Engineer: How does a nanobody grip a surface that mixes helices, an exposed strand and loops, with greasy side chains sitting among charged ones? The target is a bacterial polymerase nucleotidyl transferase domain-containing protein.

Target sequence: MVTVSDEILEKLKRFLGMVSASGLHVERAILFGSYAKGSGGTWSDIDIALVSKDFTGIGFYDRKRVNPFLIKVDSRIEPHPFRSEDFTEENPFVKEILKQGIEITRDI

Starting nanobody: QVQLQESGGGLVQPGGSLRLSCAASGDGKQFKAMGWYRQSPGKQRELVATILSDDIRAHVYSVKGRFTISRENAKNAWYLQMNSLKPEDTGVYYCHAKYTTGSSSWGQGTQVTVSS

In silico complex, binder last:
């Protein structure tokens, strides 16, 4: 029994690849919530924080930019967009994401 | 049957370093992912770090900047360099492989103990 499965990580890798190919520069991507903690069920959301200078800070528009790609990968993916300046530990939600999260990084 | 063998665990003081090695035996396998998990008493086996592709890695935030995962494809081996070790890093460390065939393997585990 593991906190996060390789299937979930593969789906997130595919999703982030599509987002990047669309021209949106994702600075940080962090899986959090039930799937990061190993308590996720079949119907649980796959919560991922996306940090980018390209986000507007208006959740409706920012989610709309990535929604087409989540449908192609797994509709349980729940994006949480943040502008770079908003992703700080002064925000208790961000602090919790970082505390429990699994960060996905691109070396290039 | 593919076997994974860990080595490099042990007892170390806080702030110390260890390098874990995982070697896969068996022919003809190609890896989709190669990683390390750990389990502390009374807890789930948690992801520590994994290589998902040539340029994509994942890690639990608590090891950011301290642990580095690497691989040697020619040897079917991968490694976890663990620096600045803390008592909370104590646990049994398991290597894990996902193959292109869709199957996966676990090692038997190696104990890492960080204690003054």
């Amino acid at each position: 029994m593991v906190t996060v499965s390789d299937e979930i990580l593969e789906k997130l890798k595919r999703f982030l690849g599509m987002v990047s190919a669309s021209g949106l520069h994702v600075e940080r991507a962090i899986l959090f919530g039930s799937y990061a903690k190993g308590s996720g069920g079949t119907w649980s959301d796959i919560d991922i924080a996306l940090v980018s200078k390209d986000f507007t800070g208006i959740g409706f528009y920012d989610r709309k930019r990535v929604n087409p790609f989540l449908i192609k990968v797994d509709s349980r993916i729940e994006p949480h967009p943040f502008r770079s300046e908003d992703f700080t530990e002064e925000n208790p939600f961000v602090k919790e994401i970082l505390k429990q999260g699994i960060e996905i990084t691109r070396d290039i | 049957q593919v076997q994974l063998q860990e080595s490099g665990g042990g007892l170390v003081q806080p702030g110390g370093s260890l390098r874990l090695s995982c070697a896969a035996s068996g022919d003809g396998k190609q890896f989709k992912a190669m990683g390390w998990y750990r389990q502390s008493p009374g807890k789930q086996r948690e992801l520590v770090a994994t290589i998902l592709s040539d340029d994509i890695r994942a890690h639990v935030y608590s090891v950011k900047g301290r642990f580095t995962i690497s691989r040697e494809n020619a040897k079917n081996a991968w490694y976890l360099q663990m620096n600045s070790l803390k008592p909370e890093d104590t646990g049994v460390y398991y290597c894990h492989a996902k193959y292109t065939t869709g199957s996966s393997s676990w090692g038997q585990g190696t104990q890492v103990t960080v204690s003054s």

Analyst: It has to balance backbone hydrogen bonds, nonpolar packing and charge pairing. All structures and binding changes here come from a computational model, not from measurement. Numbering runs sequentially along each chain, with no antibody scheme.

Engineer: The first round is T50V/D55P, in the binder's CDR2. T50 grazes target L9, while D55 has a salt bridge to target R106, a backbone hydrogen bond to D107 and packing against I108. Is affinity expected to increase?

Analyst: No, a large decrease is expected, and no reliable pose emerges. Proline lacks both the charge and the backbone NH, which may matter, but the two substitutions can't be separated. The starting design stays the parent.

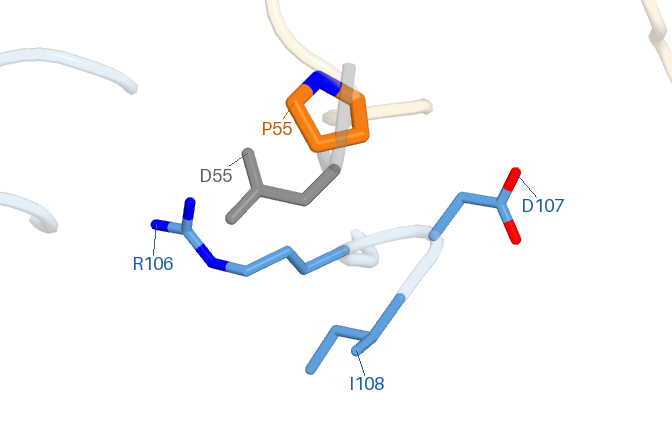
D55P near target R106, D107 and I108, with the old side chain gray, the new one orange and target residues blue. Each close-up shows one of several predicted models, with close polar atoms joined by dashes; the discussion ignores those that don't recur across predictions.

Engineer: Binder I56 lies against target K13 and R106. Is I56L likely to gain or lose affinity?

Analyst: Likely to lose it, so it is dropped. Leucine touches target E10 and K13 instead, and the binder's framework loses contacts with target M1 and V2. Moving the side chain's branch point may change how the whole binder sits.

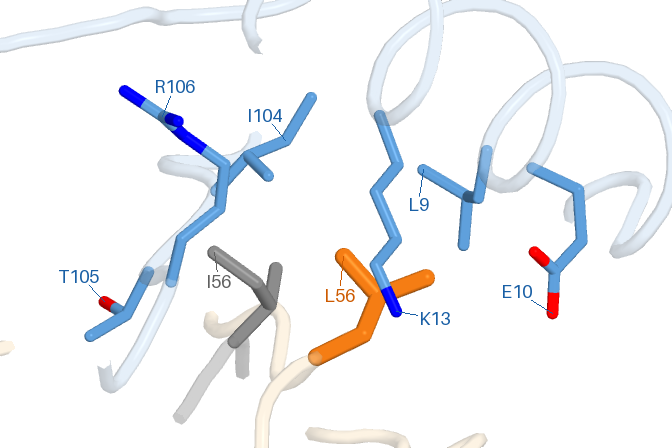
I56L with target L9, E10, K13, I104, T105 and R106.

Engineer: Does I56H, at that same spot against target K13 and R106, bind less well than the parent?

Analyst: Yes, far less well in the prediction, with no dependable pose. A rigid, polar ring probably fits poorly against the hydrocarbon stems of those side chains.

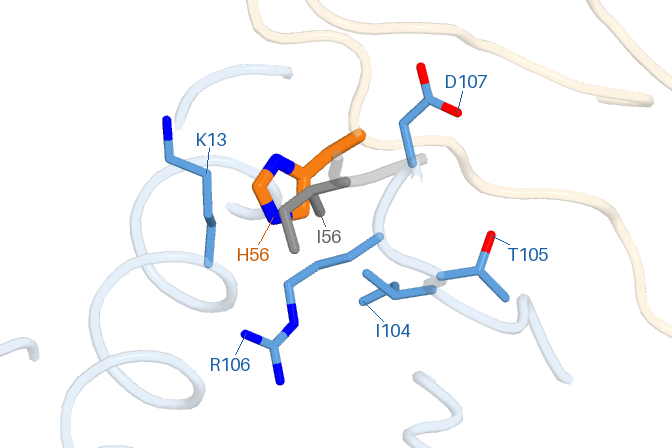
I56H with target K13 and I104 through D107.

Engineer: Would D55L/R57L be a gain or a loss? Binder D55 pairs with target R106, and R57 has a salt bridge to target D107 and a backbone bond to T105.

Analyst: A predicted loss. The pose shifts, putting L55 on target K13, I104 and R106, and L57 on target L9 and I102. New salt bridges form elsewhere, but apparently don't repay the lost charge pairs and backbone bonds. The parent stands.

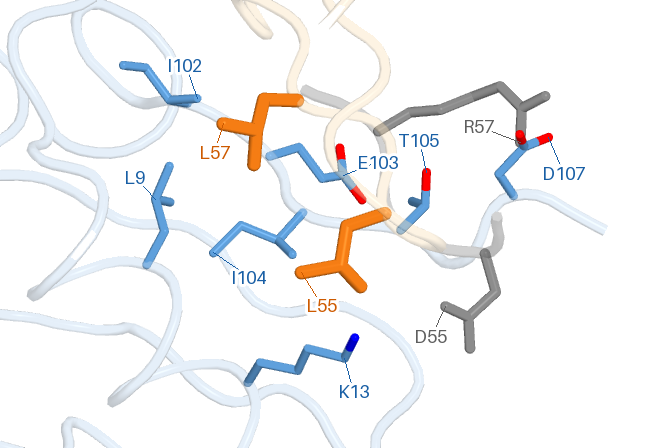
D55L/R57L, with the old binder laid onto the new pose, near target L9, K13, I102 through T105 and D107.

Engineer: Binder S53, also in CDR2, only brushes target K13. Should S53R raise affinity?

Analyst: No, a steep fall is expected, and the model can't place the binder confidently. A long cation beside a lysine could bring both crowding and repulsion.

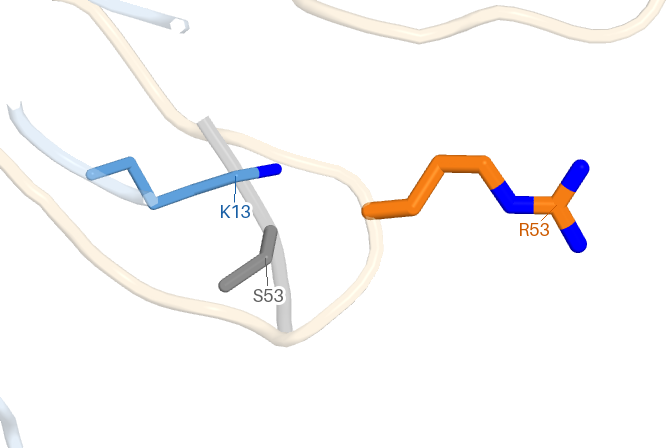
S53R laid onto the parent's pose, beside target K13.

Engineer: Binder L52 rests on target L9 and hydrogen-bonds through its backbone to K13, while R57 holds target T105 and D107. Which way is L52K/R57Y likely to go?

Analyst: Toward much lower predicted affinity, without a trustworthy pose. Lysine would put charge on a nonpolar contact and tyrosine removes a salt bridge, so either could contribute.

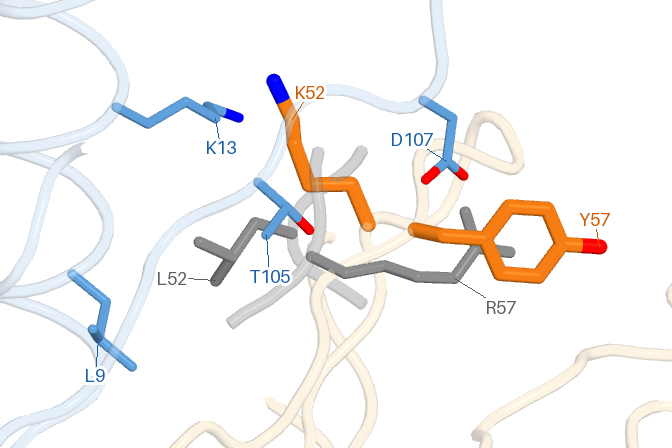
L52K/R57Y laid onto the parent's pose, near target L9, K13, T105 and D107.

Engineer: Does D55N/I56M bind less well? It replaces the binder's acid facing target R106 and the isoleucine against target K13 and R106.

Analyst: No, about as well by prediction, and the parent is unchanged. N55 keeps the backbone bond to target D107, and M56 packs against target K13 and I104. That suggests the salt bridge is dispensable here.

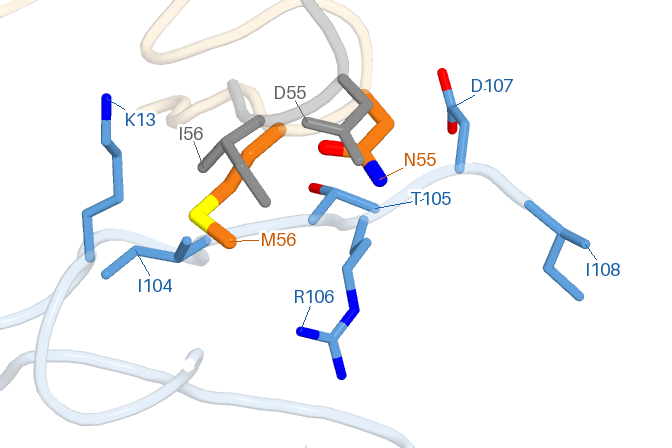
D55N/I56M with target K13 and I104 through I108.

Engineer: Would A33L/I56L be a gain or a loss? Binder A33, in CDR1, has no consistent target contact, and I56 lies on target K13 and R106.

Analyst: A predicted gain, making this the new parent. The pose shifts: L33 reaches target D6, L56 lies on target K13 and I104, and binder K32 pairs with target E10. Since I56L alone is unfavorable, A33L seems to make the difference, perhaps by filling space against the target helix.

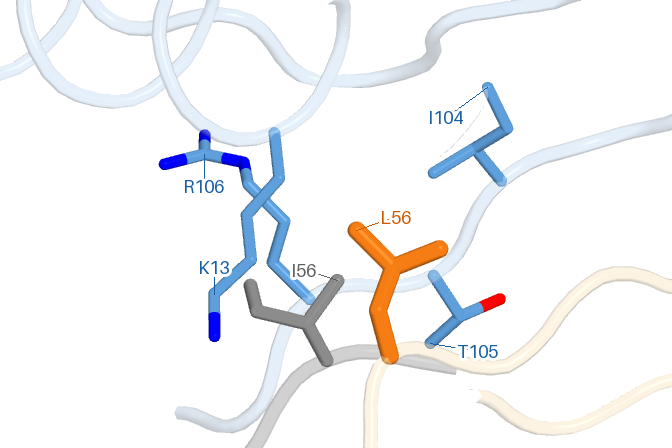
I56L, from A33L/I56L, with target K13, I104, T105 and R106.

Engineer: In this parent, binder K98 in CDR3 packs against target D6 and forms salt bridges with D6 and E7. Is K98A expected to increase affinity?

Analyst: Yes, an increase is expected, and it is carried forward. Alanine still touches target D6, and the binder resettles so that L33 also covers target L9 and E10. Exposed salt bridges are often worth little, and the long lysine may be obstructing a closer fit.

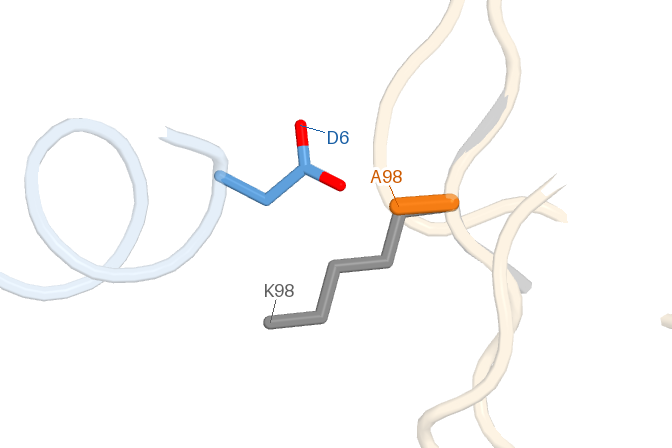
K98A beside target D6, with the old binder laid onto the new pose.

Engineer: Binder T50 now sits against target L9. Is T50K likely to gain or lose?

Analyst: Likely to lose affinity, so threonine stays. Lysine forms a salt bridge with target D6, but binder L33 comes off target L9 and binder Y37 loses its hydrogen bond to target V4. The charge pair seems a poor trade for that snug fit.

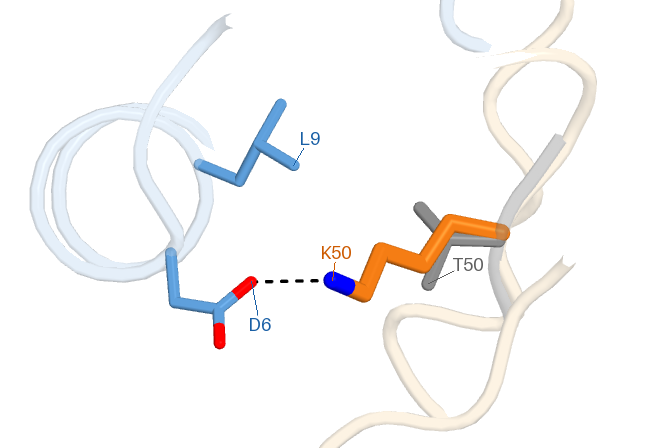
T50K with target D6 and L9.

Engineer: Does D55N/L56M bind less well than this parent? Binder D55 engages target R106 and D107, and L56 lies on target I104 and R106.

Analyst: No, the prediction is about level, and the pair isn't adopted. Again N55 retains the backbone bond to target D107 and M56 meets target K13 and I104. Methionine appears to be an adequate nonpolar substitute.

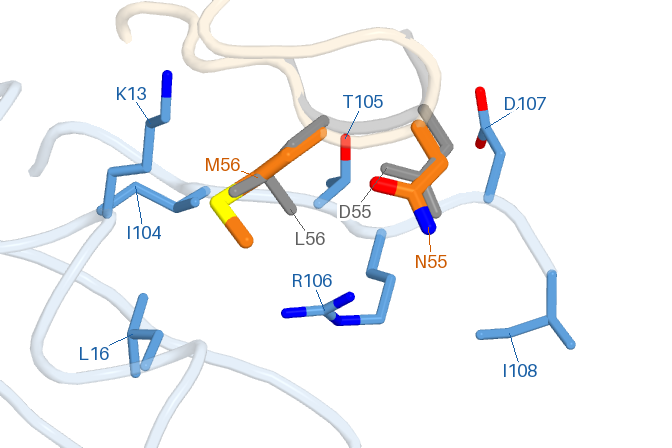
D55N/L56M with target K13, L16 and I104 through I108.

Engineer: Would R57F/H59Y be a gain or a loss? Binder R57 has its backbone bond to target T105 and salt bridge to D107. H59 packs against target E103 and bonds to its backbone.

Analyst: A modelled gain, and it becomes the parent. Both backbone bonds survive, while F57 covers target R106 and I108 and Y59 covers target T105. The added packing plausibly outweighs the lost salt bridges, including binder K64's to target E103, though neither ring can be credited alone.

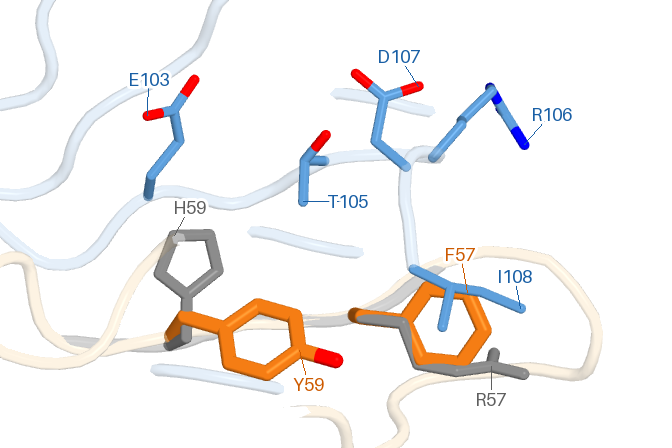
R57F/H59Y with target E103 and T105 through I108.

Engineer: Is F57S/A58Y expected to increase affinity? Binder F57 covers target R106 and I108, and A58 lightly touches target L9 and I102 through I104.

Analyst: No, a large decrease is expected, with no convincing pose. Serine gives up the ring's packing, and tyrosine may not fit where alanine faces the target.

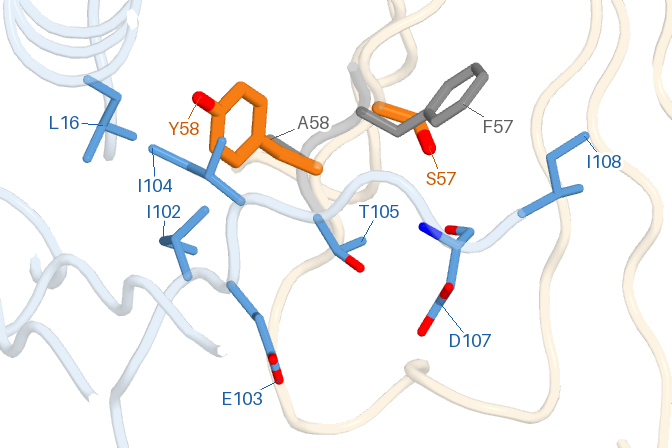
F57S/A58Y laid onto the parent's pose, near target L16, I102 through T105, D107 and I108.

Engineer: Binder L33 spans target D6, L9 and E10, and L52 contacts target L9 and K13. How is L33M/L52S likely to fare?

Analyst: It is likely to lose a great deal of affinity. M33 keeps only target L9, S52 hardly reaches target K13, and binder L47 also leaves L9. Thinner packing on the helix is the probable cause, despite a new salt bridge from binder D54 to target K13.

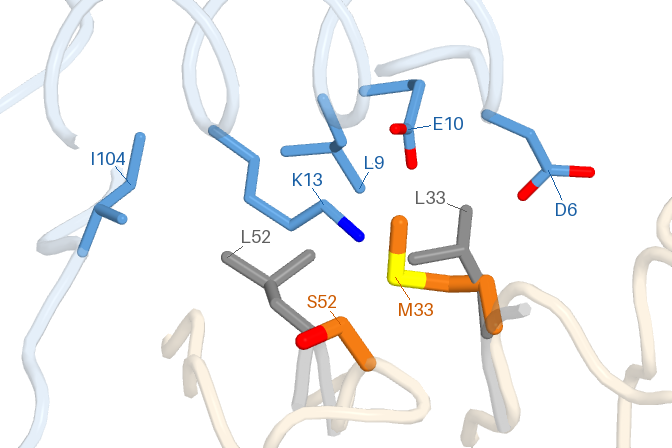
L33M/L52S with target D6, L9, E10, K13 and I104.

Engineer: Does D55Y/Y59N bind less well? Binder D55 pairs with target R106, and Y59 bonds to target E103's backbone and covers T105.

Analyst: Yes, it is predicted to bind far less well, and no firm pose results. Bulk at 55 or the missing ring at 59 could be responsible. The parent is retained.

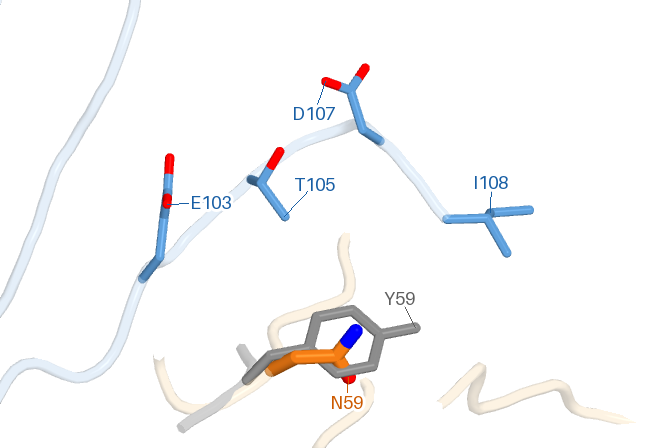
Y59N, from D55Y/Y59N, laid onto the parent's pose near target E103, T105, D107 and I108.

Engineer: Would F57W be a gain or a loss, given that binder F57 bonds to target T105 and lies on R106 and I108?

Analyst: Neither, as modelled, so phenylalanine stays. Tryptophan keeps the backbone bond and spreads across target T105 through I108. The contacts don't explain why that extra coverage brings no benefit.

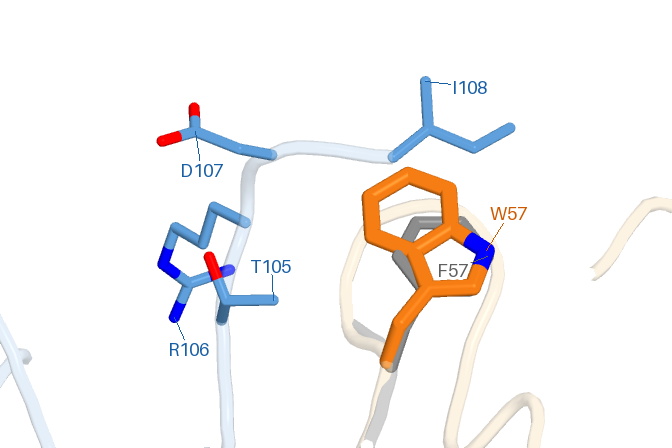
F57W with target T105 through I108.

Engineer: Which design comes out best overall?

Analyst: The one carrying A33L/I56L/R57F/H59Y/K98A. It has a confidently modelled interface and is predicted to bind far better than the starting design.

Final nanobody: QVQLQESGGGLVQPGGSLRLSCAASGDGKQFKLMGWYRQSPGKQRELVATILSDDLFAYVYSVKGRFTISRENAKNAWYLQMNSLKPEDTGVYYCHAAYTTGSSSWGQGTQVTVSS

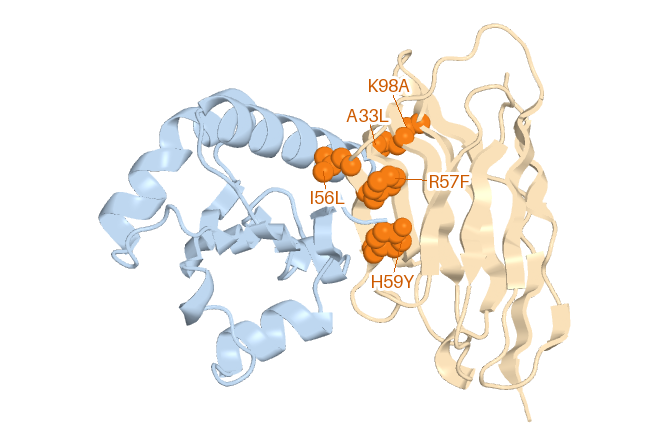
The final complex, with the target pale blue, the binder pale orange and side chains that differ from the start as orange spheres.

Engineer: So what does this target want from a binder?

Analyst: The predictions favor backbone pairing reinforced by nonpolar packing. Binder positions 57, 59 and 61 bond to target T105, E103 and G101, with aromatic side chains covering the nearby surface. Position 56 suits an aliphatic residue, and 55 accepts aspartate or asparagine.

Against the target helix around L9, they favor leucines at binder 33 and 52, threonine at 50 and a small residue at 98. Binder Y37, R45, L47 and W106 hold target V2 through V4, though no round varies them.

They disfavor long cations at binder 50 and 53, histidine at 56, and combinations that shrink 52 or enlarge 58. Here, a salt bridge that disturbs close packing tends to lower predicted affinity.